Scientist: The starting design is a helical minibinder against bacterial ribosomal RNA small subunit methyltransferase E.

Target: MRAGARRRRPCYGPAMPATPAWPPASTPRLFVDTPLGPDAAPVVDGAAAHYLLHVMRLKSGDPLLLFDNRSGEWLATVADAGKRALTVRIERRMRAIEAVPDLWLCFAPVKKARLDWIIEKATELGVARLQPVITERTIVERVKRERLEAQIVEACEQCGRTALPALAEPVKLPALLRDWPEDRALLFADEAGGAPFGTVDAPAPAAILTGPEGGFTERERAALLACPAVRRIALGPRILRAETAAVAATALWMAQHGDWGTAAGKVSPEA

Binder: DDDDDDDEYKREFRRYQREADRLIERVYDRGIKNEKFLRILYRSYRIVRQFKYDDDVEEKKDQIQDVVRELRELLR

Backbone model:
């Protein structure tokens, strides 16, 4: 007597179409600077309205995702599609506001293209705060806060963050160190030496400091090494540009102490 | 003088923005709505939003011109 086969058989018929995910993957996701909630009726205007109405061609009933840096991410539908503005109906919260790891990136401002890259990538990596630091070798051009805030918003809209990093006012390095919080480790990427990153224990709350292209002066290095919170780190055997060092150190910290143990794309609905 | 060049770049930017809007309509008319097109649409929005805050108008003009080039590639 032969035992019945238990092997799985492939499906030879045509695959049934899956129900499309809702909202569609093409659904635009935008930050709004007004509080959201189940009774909110936000109005979108300006460049965002042009994008939604004329570029994406949203009509009444079409979905969009909104987040407010306060309450999370909300599914909404277009209620009234005007010529230069639209109103939306809030349907439900899709994700709660995230708790990002308490990591600051303290960076010496660099030229525009590299600065923009630092802001974008540090935001994507999940830093809680972006702290510009003025050093002796910083070539300081005026930091336009509104421009950097727009770049932060753009990065969050694209990478799925529900909490914006804080953008701090620039501070001079001596003032930063004088007022440094006792309980926050400061990881100093020192080209002259430092422990391999993997051997440095610096859980949240933490900060990473990277210098300008010309590096820190001897006076600045001495002040850093005198600060009890400082831990020197090495980022390999090759000289890294400032923007490379900032992103690499942030990524290493996130892998070791941050939230990279959390599965990507996990959703925590509050409906 | 930089002021005169900036005024010319701003006029060029607005011209390319209108051309991009026209090309976007044509891409839709062909039924194209893929991930590459959606990324171009968001990048166009980002450039227009940055134009409000960024003093480098030549850079913004070059960026919107690149959007126009990419949209034409989709229509080829």
């Amino acid at each position: 007597m032969r035992a019945g086969a238990r092997r799985r058989r492939p499906c030879y018929g045509p695959a049934m179409p899956a129900t499309p995910a809702w909202p569609p993957a093409s659904t635009p996701r935008l930050f709004v600077d007004t509080p959201l909630g189940p009774d909110a009726a936000p109005v979108v205007d300006g460049a965002a309205a042009h994008y939604l109405l004329h570029v994406m061609r949203l009509k009444s009933g079409d979905p969009l995702l909104l987040f407010d840096n306060r309450s999370g991410e909300w599914l909404a539908t277009v209620a009234d599609a005007g010529k230069r503005a639209l109103t939306v109906r809030i349907e439900r919260r899709m994700r709660a506001i995230e708790a990002v790891p308490d990591l600051w990136l303290c960076f010496a401002p660099v030229k525009k293209a590299r600065l923009d890259w630092i802001i974008e990538k540090a935001t994507e990596l999940g830093v809680a705060r972006l702290q510009p630091v003025i050093t002796e070798r910083t070539i300081v051009e005026r930091v336009k806060r509104e421009r950097l805030e727009a770049q932060i918003v753009e990065a969050c809209e694209q990478c799925g963050r529900t909490a914006l990093p804080a953008l701090a006012e620039p501070v001079k390095l001596p003032a930063l160190l004088r007022d440094w919080p006792e309980d926050r480790a400061l990881l100093f990427a020192d080209e002259a030496g430092g422990a391999p990153f993997g051997t440095v224990d610096a859980p949240a709350p933490a900060a990473i400091l990277t210098g300008p292209e010309g590096g820190f002066t001897e006076r600045e290095r001495a002040a850093l090494l005198a600060c009890p919170a400082v831990r020197r780190i090495a980022l390999g055997p090759r000289i890294l540009r400032a923007e490379t060092a900032a992103v690499a150190a942030t990524a290493l910290w996130m892998a070791q102490h941050g939230d990279w143990g959390t599965a990507a794309g996990k959703v925590s609905p509050e409906a | 003088d930089d002021d005169d060049d900036d005024d010319e770049y701003k006029r060029e930017f607005r011209r390319y923005q209108r051309e991009a809007d026209r090309l976007i309509e044509r891409v839709y008319d062909r039924g194209i709505k893929n991930e590459k097109f959606l990324r171009i649409l968001y990048r166009s929005y980002r450039i227009v939003r940055q134009f409000k805050y960024d003093d480098d108008v030549e850079e913004k003009k070059d960026q919107i011109q690149d959007v126009v080039r990419e949209l034409r590639e989709l229509l080829r």

How does it sit?

Colleague: Its second helix lies across the target's Tyr51, Val55, Glu154 and Glu157, while acidic residues just beyond that helix meet the target's Lys112 and Lys144. All structures and outcomes here are computed, with no experimental test behind them.

Scientist: What does Ser44Tyr do to the binder? The serine has no lasting target contact.

Colleague: It is predicted to boost binding and becomes the incumbent. The ring reaches the target's Val55, probably burying nonpolar surface that serine leaves open.

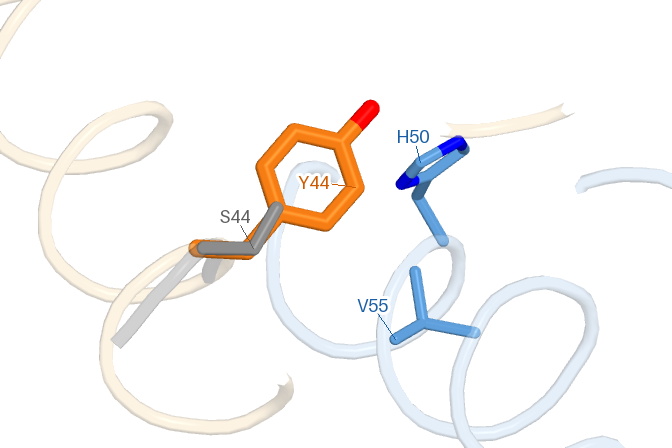
Ser44Tyr near target His50 and Val55, with the old side chain gray, the new one orange and target residues blue. Only one of the repeated predictions is pictured each time, with dashes for its possible hydrogen bonds; only those that persist from model to model count as bonds in the text.

Scientist: And Tyr45Phe/Asp54Asn/Glu59Tyr? Tyr45 nestles among the target's Leu30, Ala47, Ala48 and Tyr51. Both acids pair with its Lys112, and Asp54 also touches its Arg147.

Colleague: Computed binding goes down. Phe45 keeps the same neighbors, but Asn54 and Tyr59 disengage. Although the binder's Asp55 picks up Lys112, lost charge pairing is a plausible cause.

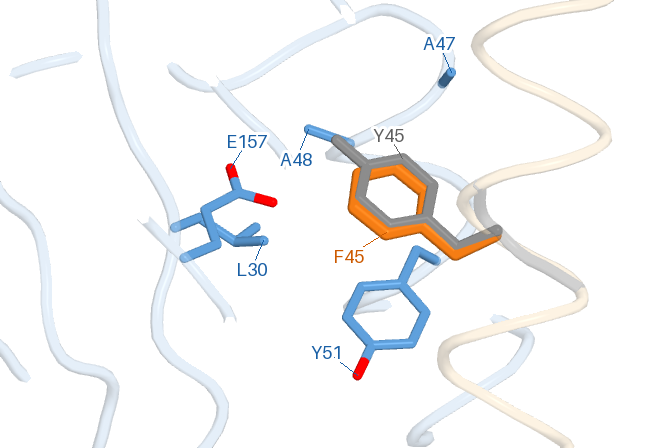
Tyr45Phe with target Leu30, Ala47, Ala48, Tyr51 and Glu157.

Scientist: What about Ile24Trp/Tyr42His? Ile24 grazes the target's Val55, while Tyr42 rests against its Tyr51 and Gln158 and hydrogen-bonds to its Glu157.

Colleague: That variant ranks far worse, with no reliable placement on the target. Tryptophan may be too bulky, or histidine too short to reach Glu157.

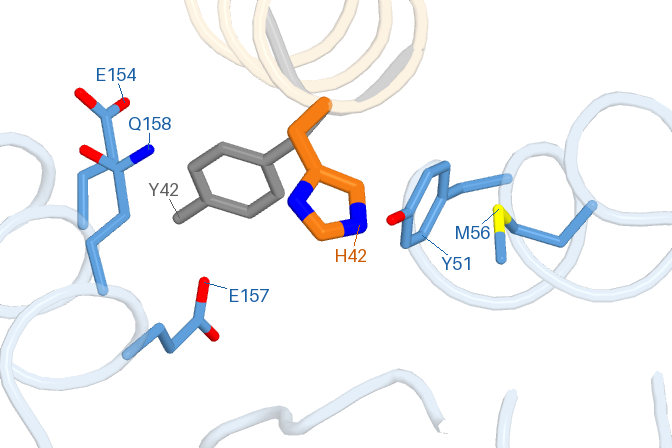
Tyr42His overlaid on the earlier pose, with target Tyr51, Met56, Glu154, Glu157 and Gln158.

Scientist: How does Tyr45Trp/Arg49Gln fare? Tyr45 occupies the patch by target Leu30, and Arg49 forms salt bridges with target Glu154 and Glu157.

Colleague: Expected affinity drops sharply, and the binding position becomes uncertain. The larger ring could crowd that patch, and glutamine lacks the positive charge, but their effects can't be separated.

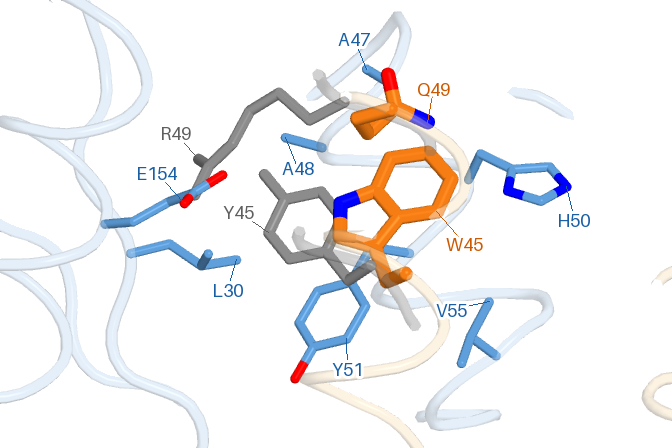
Tyr45Trp/Arg49Gln with target Leu30, Ala47, Ala48, Tyr51 and Glu154.

Scientist: Take Tyr42Ser/Arg46Glu/Asp54Val. On the target, Tyr42 bonds to Glu157, Arg46 leans on Glu154, and Asp54 pairs with Lys112.

Colleague: It is a much poorer predicted binder, without a dependable pose. Losing a ring, putting an acid beside Glu154 and removing a partner of Lys112 could each contribute.

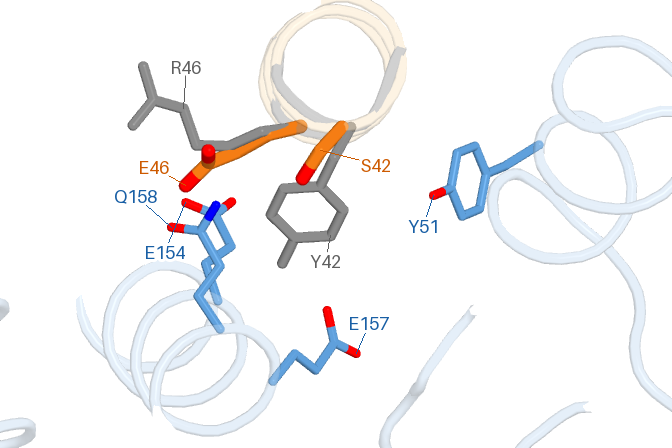
Tyr42Ser/Arg46Glu overlaid on the earlier pose, with target Tyr51, Glu154, Glu157 and Gln158.

Scientist: And Tyr42Phe alone, removing the hydroxyl that meets the target's Glu157?

Colleague: This is predicted to diminish binding. The hydrogen bond disappears, and the ring only skims the target's Tyr51 and Gln158. The hydroxyl seems to help seat it.

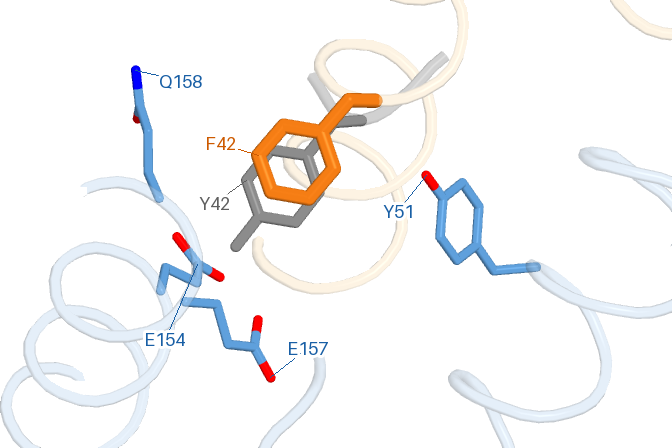
Tyr42Phe with target Tyr51, Glu154, Glu157 and Gln158.

Scientist: What happens with Asp55Ala? That loop aspartate forms a salt bridge with the target's Lys144.

Colleague: Computed binding falls steeply. Alanine hardly reaches the lysine, and a new bridge from binder Asp54 to target Arg147 doesn't compensate. The Lys144 pairing appears important, though aspartate may also shape the loop.

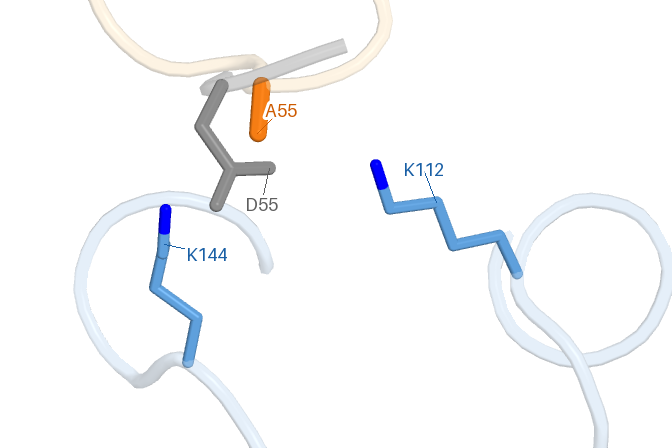
Asp55Ala with target Lys112 and Lys144.

Scientist: How about Glu25Asp? The glutamate just brushes the target's Arg57.

Colleague: It ranks about the same, so the incumbent stays. Aspartate keeps the charge and makes similarly marginal contact.

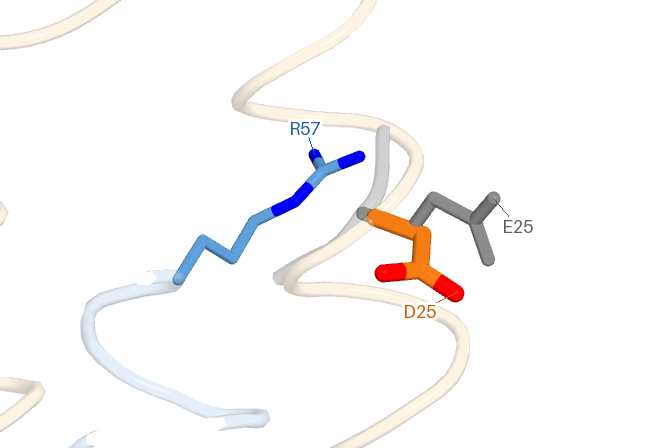
Glu25Asp with target Arg57.

Scientist: And Leu38Phe/Tyr42Phe/Gln50Asn? Leu38 touches the target's Ser26 and Met56, Tyr42 bonds to its Glu157, and Gln50 bonds to its Glu154.

Colleague: Predicted binding is far weaker, and no trustworthy pose emerges. Tyr42Phe alone costs less, so extra bulk at 38 or shorter reach at 50 probably adds to the loss.

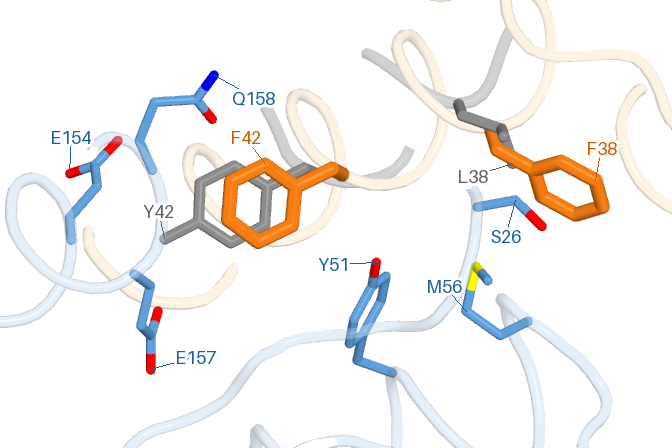
Leu38Phe/Tyr42Phe with target Ser26, Tyr51, Met56, Glu154, Glu157 and Gln158.

Scientist: What of Leu41Asn? The leucine lies against the target's Val55 and Met56.

Colleague: It is expected to enhance affinity, and joins Tyr44 in the incumbent. Asn41 retains Val55 but loses Met56. Elsewhere, the binder's Asp21 hydrogen-bonds to the target's His50, Tyr44 also meets His50, and Ile24 settles against Val55. A smaller residue may let these helices sit closer to the target.

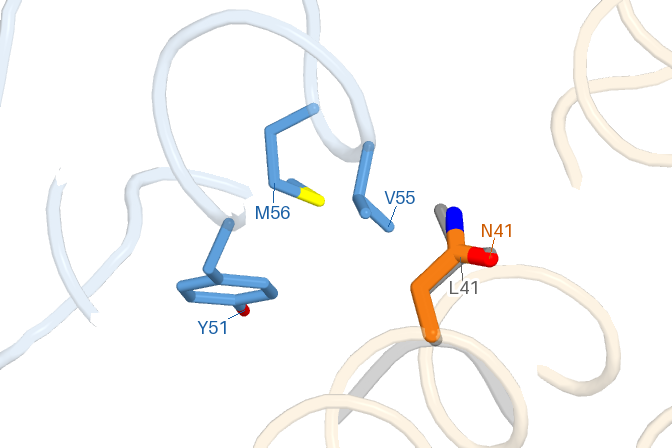
Leu41Asn with target Tyr51, Val55 and Met56.

Scientist: Consider Glu25Asp/Tyr28His/Lys33Phe. Glu25 grazes the target's Arg57. Tyr28 lies along that arginine and hydrogen-bonds to the target's backbone at Val55 and Met56. Lys33 has no steady partner.

Colleague: Computed binding goes up, and all three are carried forward. Asp25 now forms a salt bridge with Arg57, His28 keeps Arg57 and the Val55 bond, and Phe33 reaches the target's Ser26. The binder's Asn41 also touches Met56. Glu25Asp was neutral earlier, so the gain may come from the other replacements or the combination.

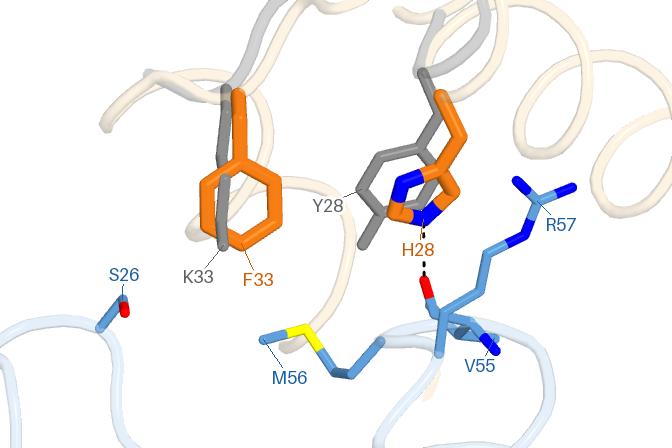
Tyr28His/Lys33Phe with target Ser26, Val55, Met56 and Arg57.

Scientist: What does Phe37Tyr/Asn41Gly do? Phe37 makes no consistent contact, while Asn41 touches the target's Val55 and Met56.

Colleague: This is a better predicted binder, and the new incumbent. Tyr37 presses against Val55 and hydrogen-bonds to its backbone, Gly41 makes only faint contact, and the binder's Ile24 gains the target's His54. Glycine usually destabilizes helices, but here it may make room for the tyrosine. Neither replacement is tried alone.

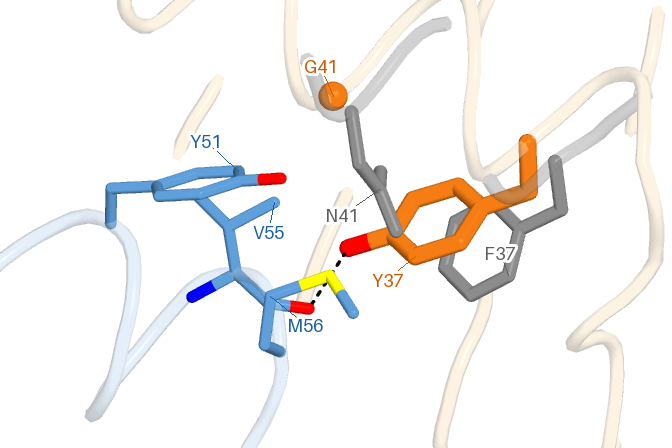
Phe37Tyr/Asn41Gly with target Tyr51, Val55 and Met56.

Scientist: And Glu8Arg, at a first-helix position with no regular target contact?

Colleague: Computed binding is essentially unchanged, so it isn't kept. Arginine finds no partner either, which presumably explains why reversing the charge matters so little.

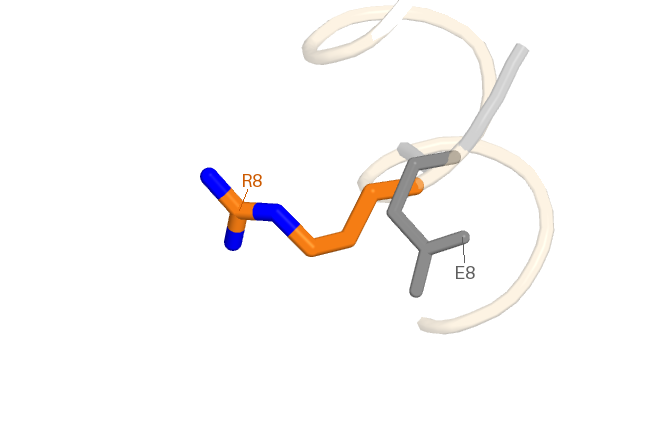
Glu8Arg, with no target residue close enough to draw.

Scientist: What about Val48Leu/Arg49His? Val48 lightly touches the target's Ala47, and Arg49 bridges its Glu154 and Glu157.

Colleague: The variant ranks level with the incumbent, which stays. Leu48 reaches the target's His50, while His49 meets its Ala150 and hydrogen-bonds to Glu154. These contacts may offset the lost salt bridges.

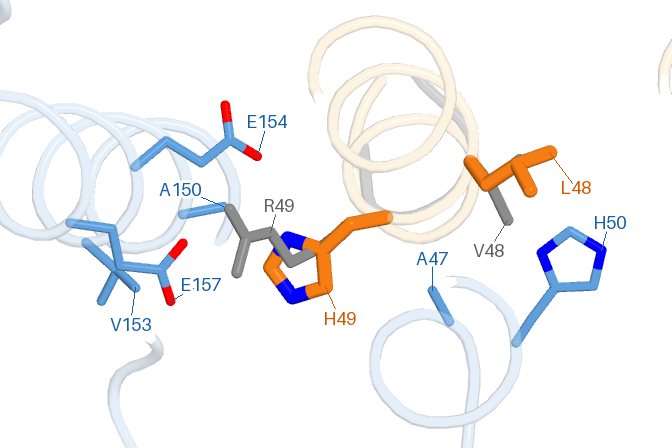
Val48Leu/Arg49His with target Ala47, His50, Ala150, Val153, Glu154 and Glu157.

Scientist: And Gly41Phe? The glycine only skims the target's Tyr51 and Val55.

Colleague: It is expected to reduce affinity greatly, and the binder has no convincing placement. The ring probably won't fit, consistent with the earlier gains as this residue shrank.

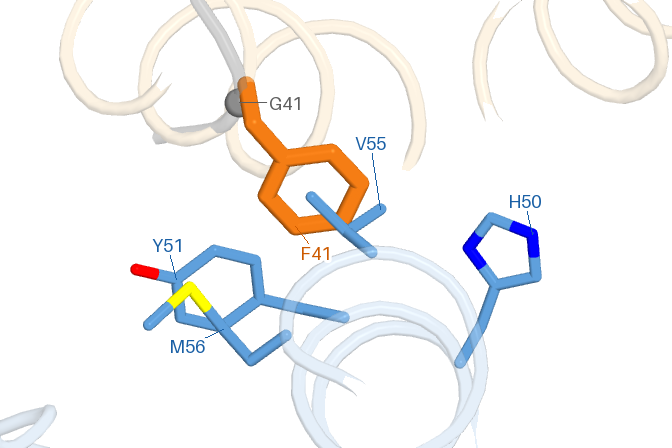
Gly41Phe overlaid on the earlier pose, with target His50, Tyr51, Val55 and Met56.

Scientist: Which design comes out best overall?

Colleague: The one carrying Glu25Asp/Tyr28His/Lys33Phe/Phe37Tyr/Leu41Gly/Ser44Tyr. It ranks far better than the start, with a confidently predicted interface.

Final binder: DDDDDDDEYKREFRRYQREADRLIDRVHDRGIFNEKYLRIGYRYYRIVRQFKYDDDVEEKKDQIQDVVRELRELLR

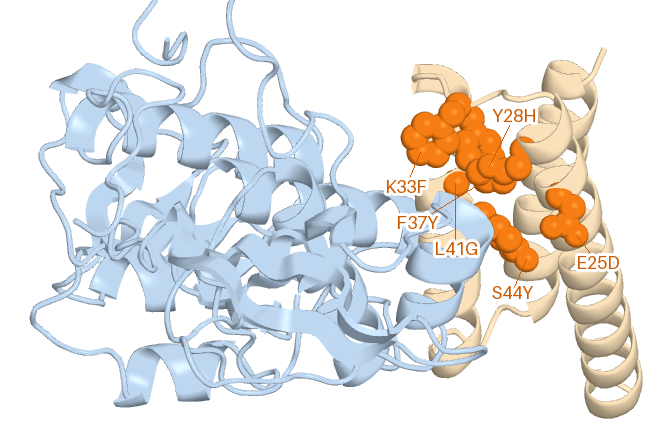
The final complex, with the target pale blue, the binder pale orange and side chains that differ from the start as orange spheres.

Scientist: So what does this target want from a binder?

Colleague: The predictions favor a close fit around the target's Val55, with a small binder residue at 41 flanked by tyrosines at 37 and 44. As a group, Asp25, His28 and Phe33 suit the target's neighboring Met56 and Arg57.

Further along the binder, they favor keeping Tyr42 with its hydroxyl toward target Glu157, a ring such as Tyr45 by target Leu30, and polar partners for target Glu154 at 49 and 50, though arginine at 49 isn't indispensable. Binder Asp55 should stay acidic for target Lys144, and probably Asp54 and Glu59 for target Lys112.

They argue most clearly against bulk at 41, losing the hydroxyl at 42 and removing the acid at 55.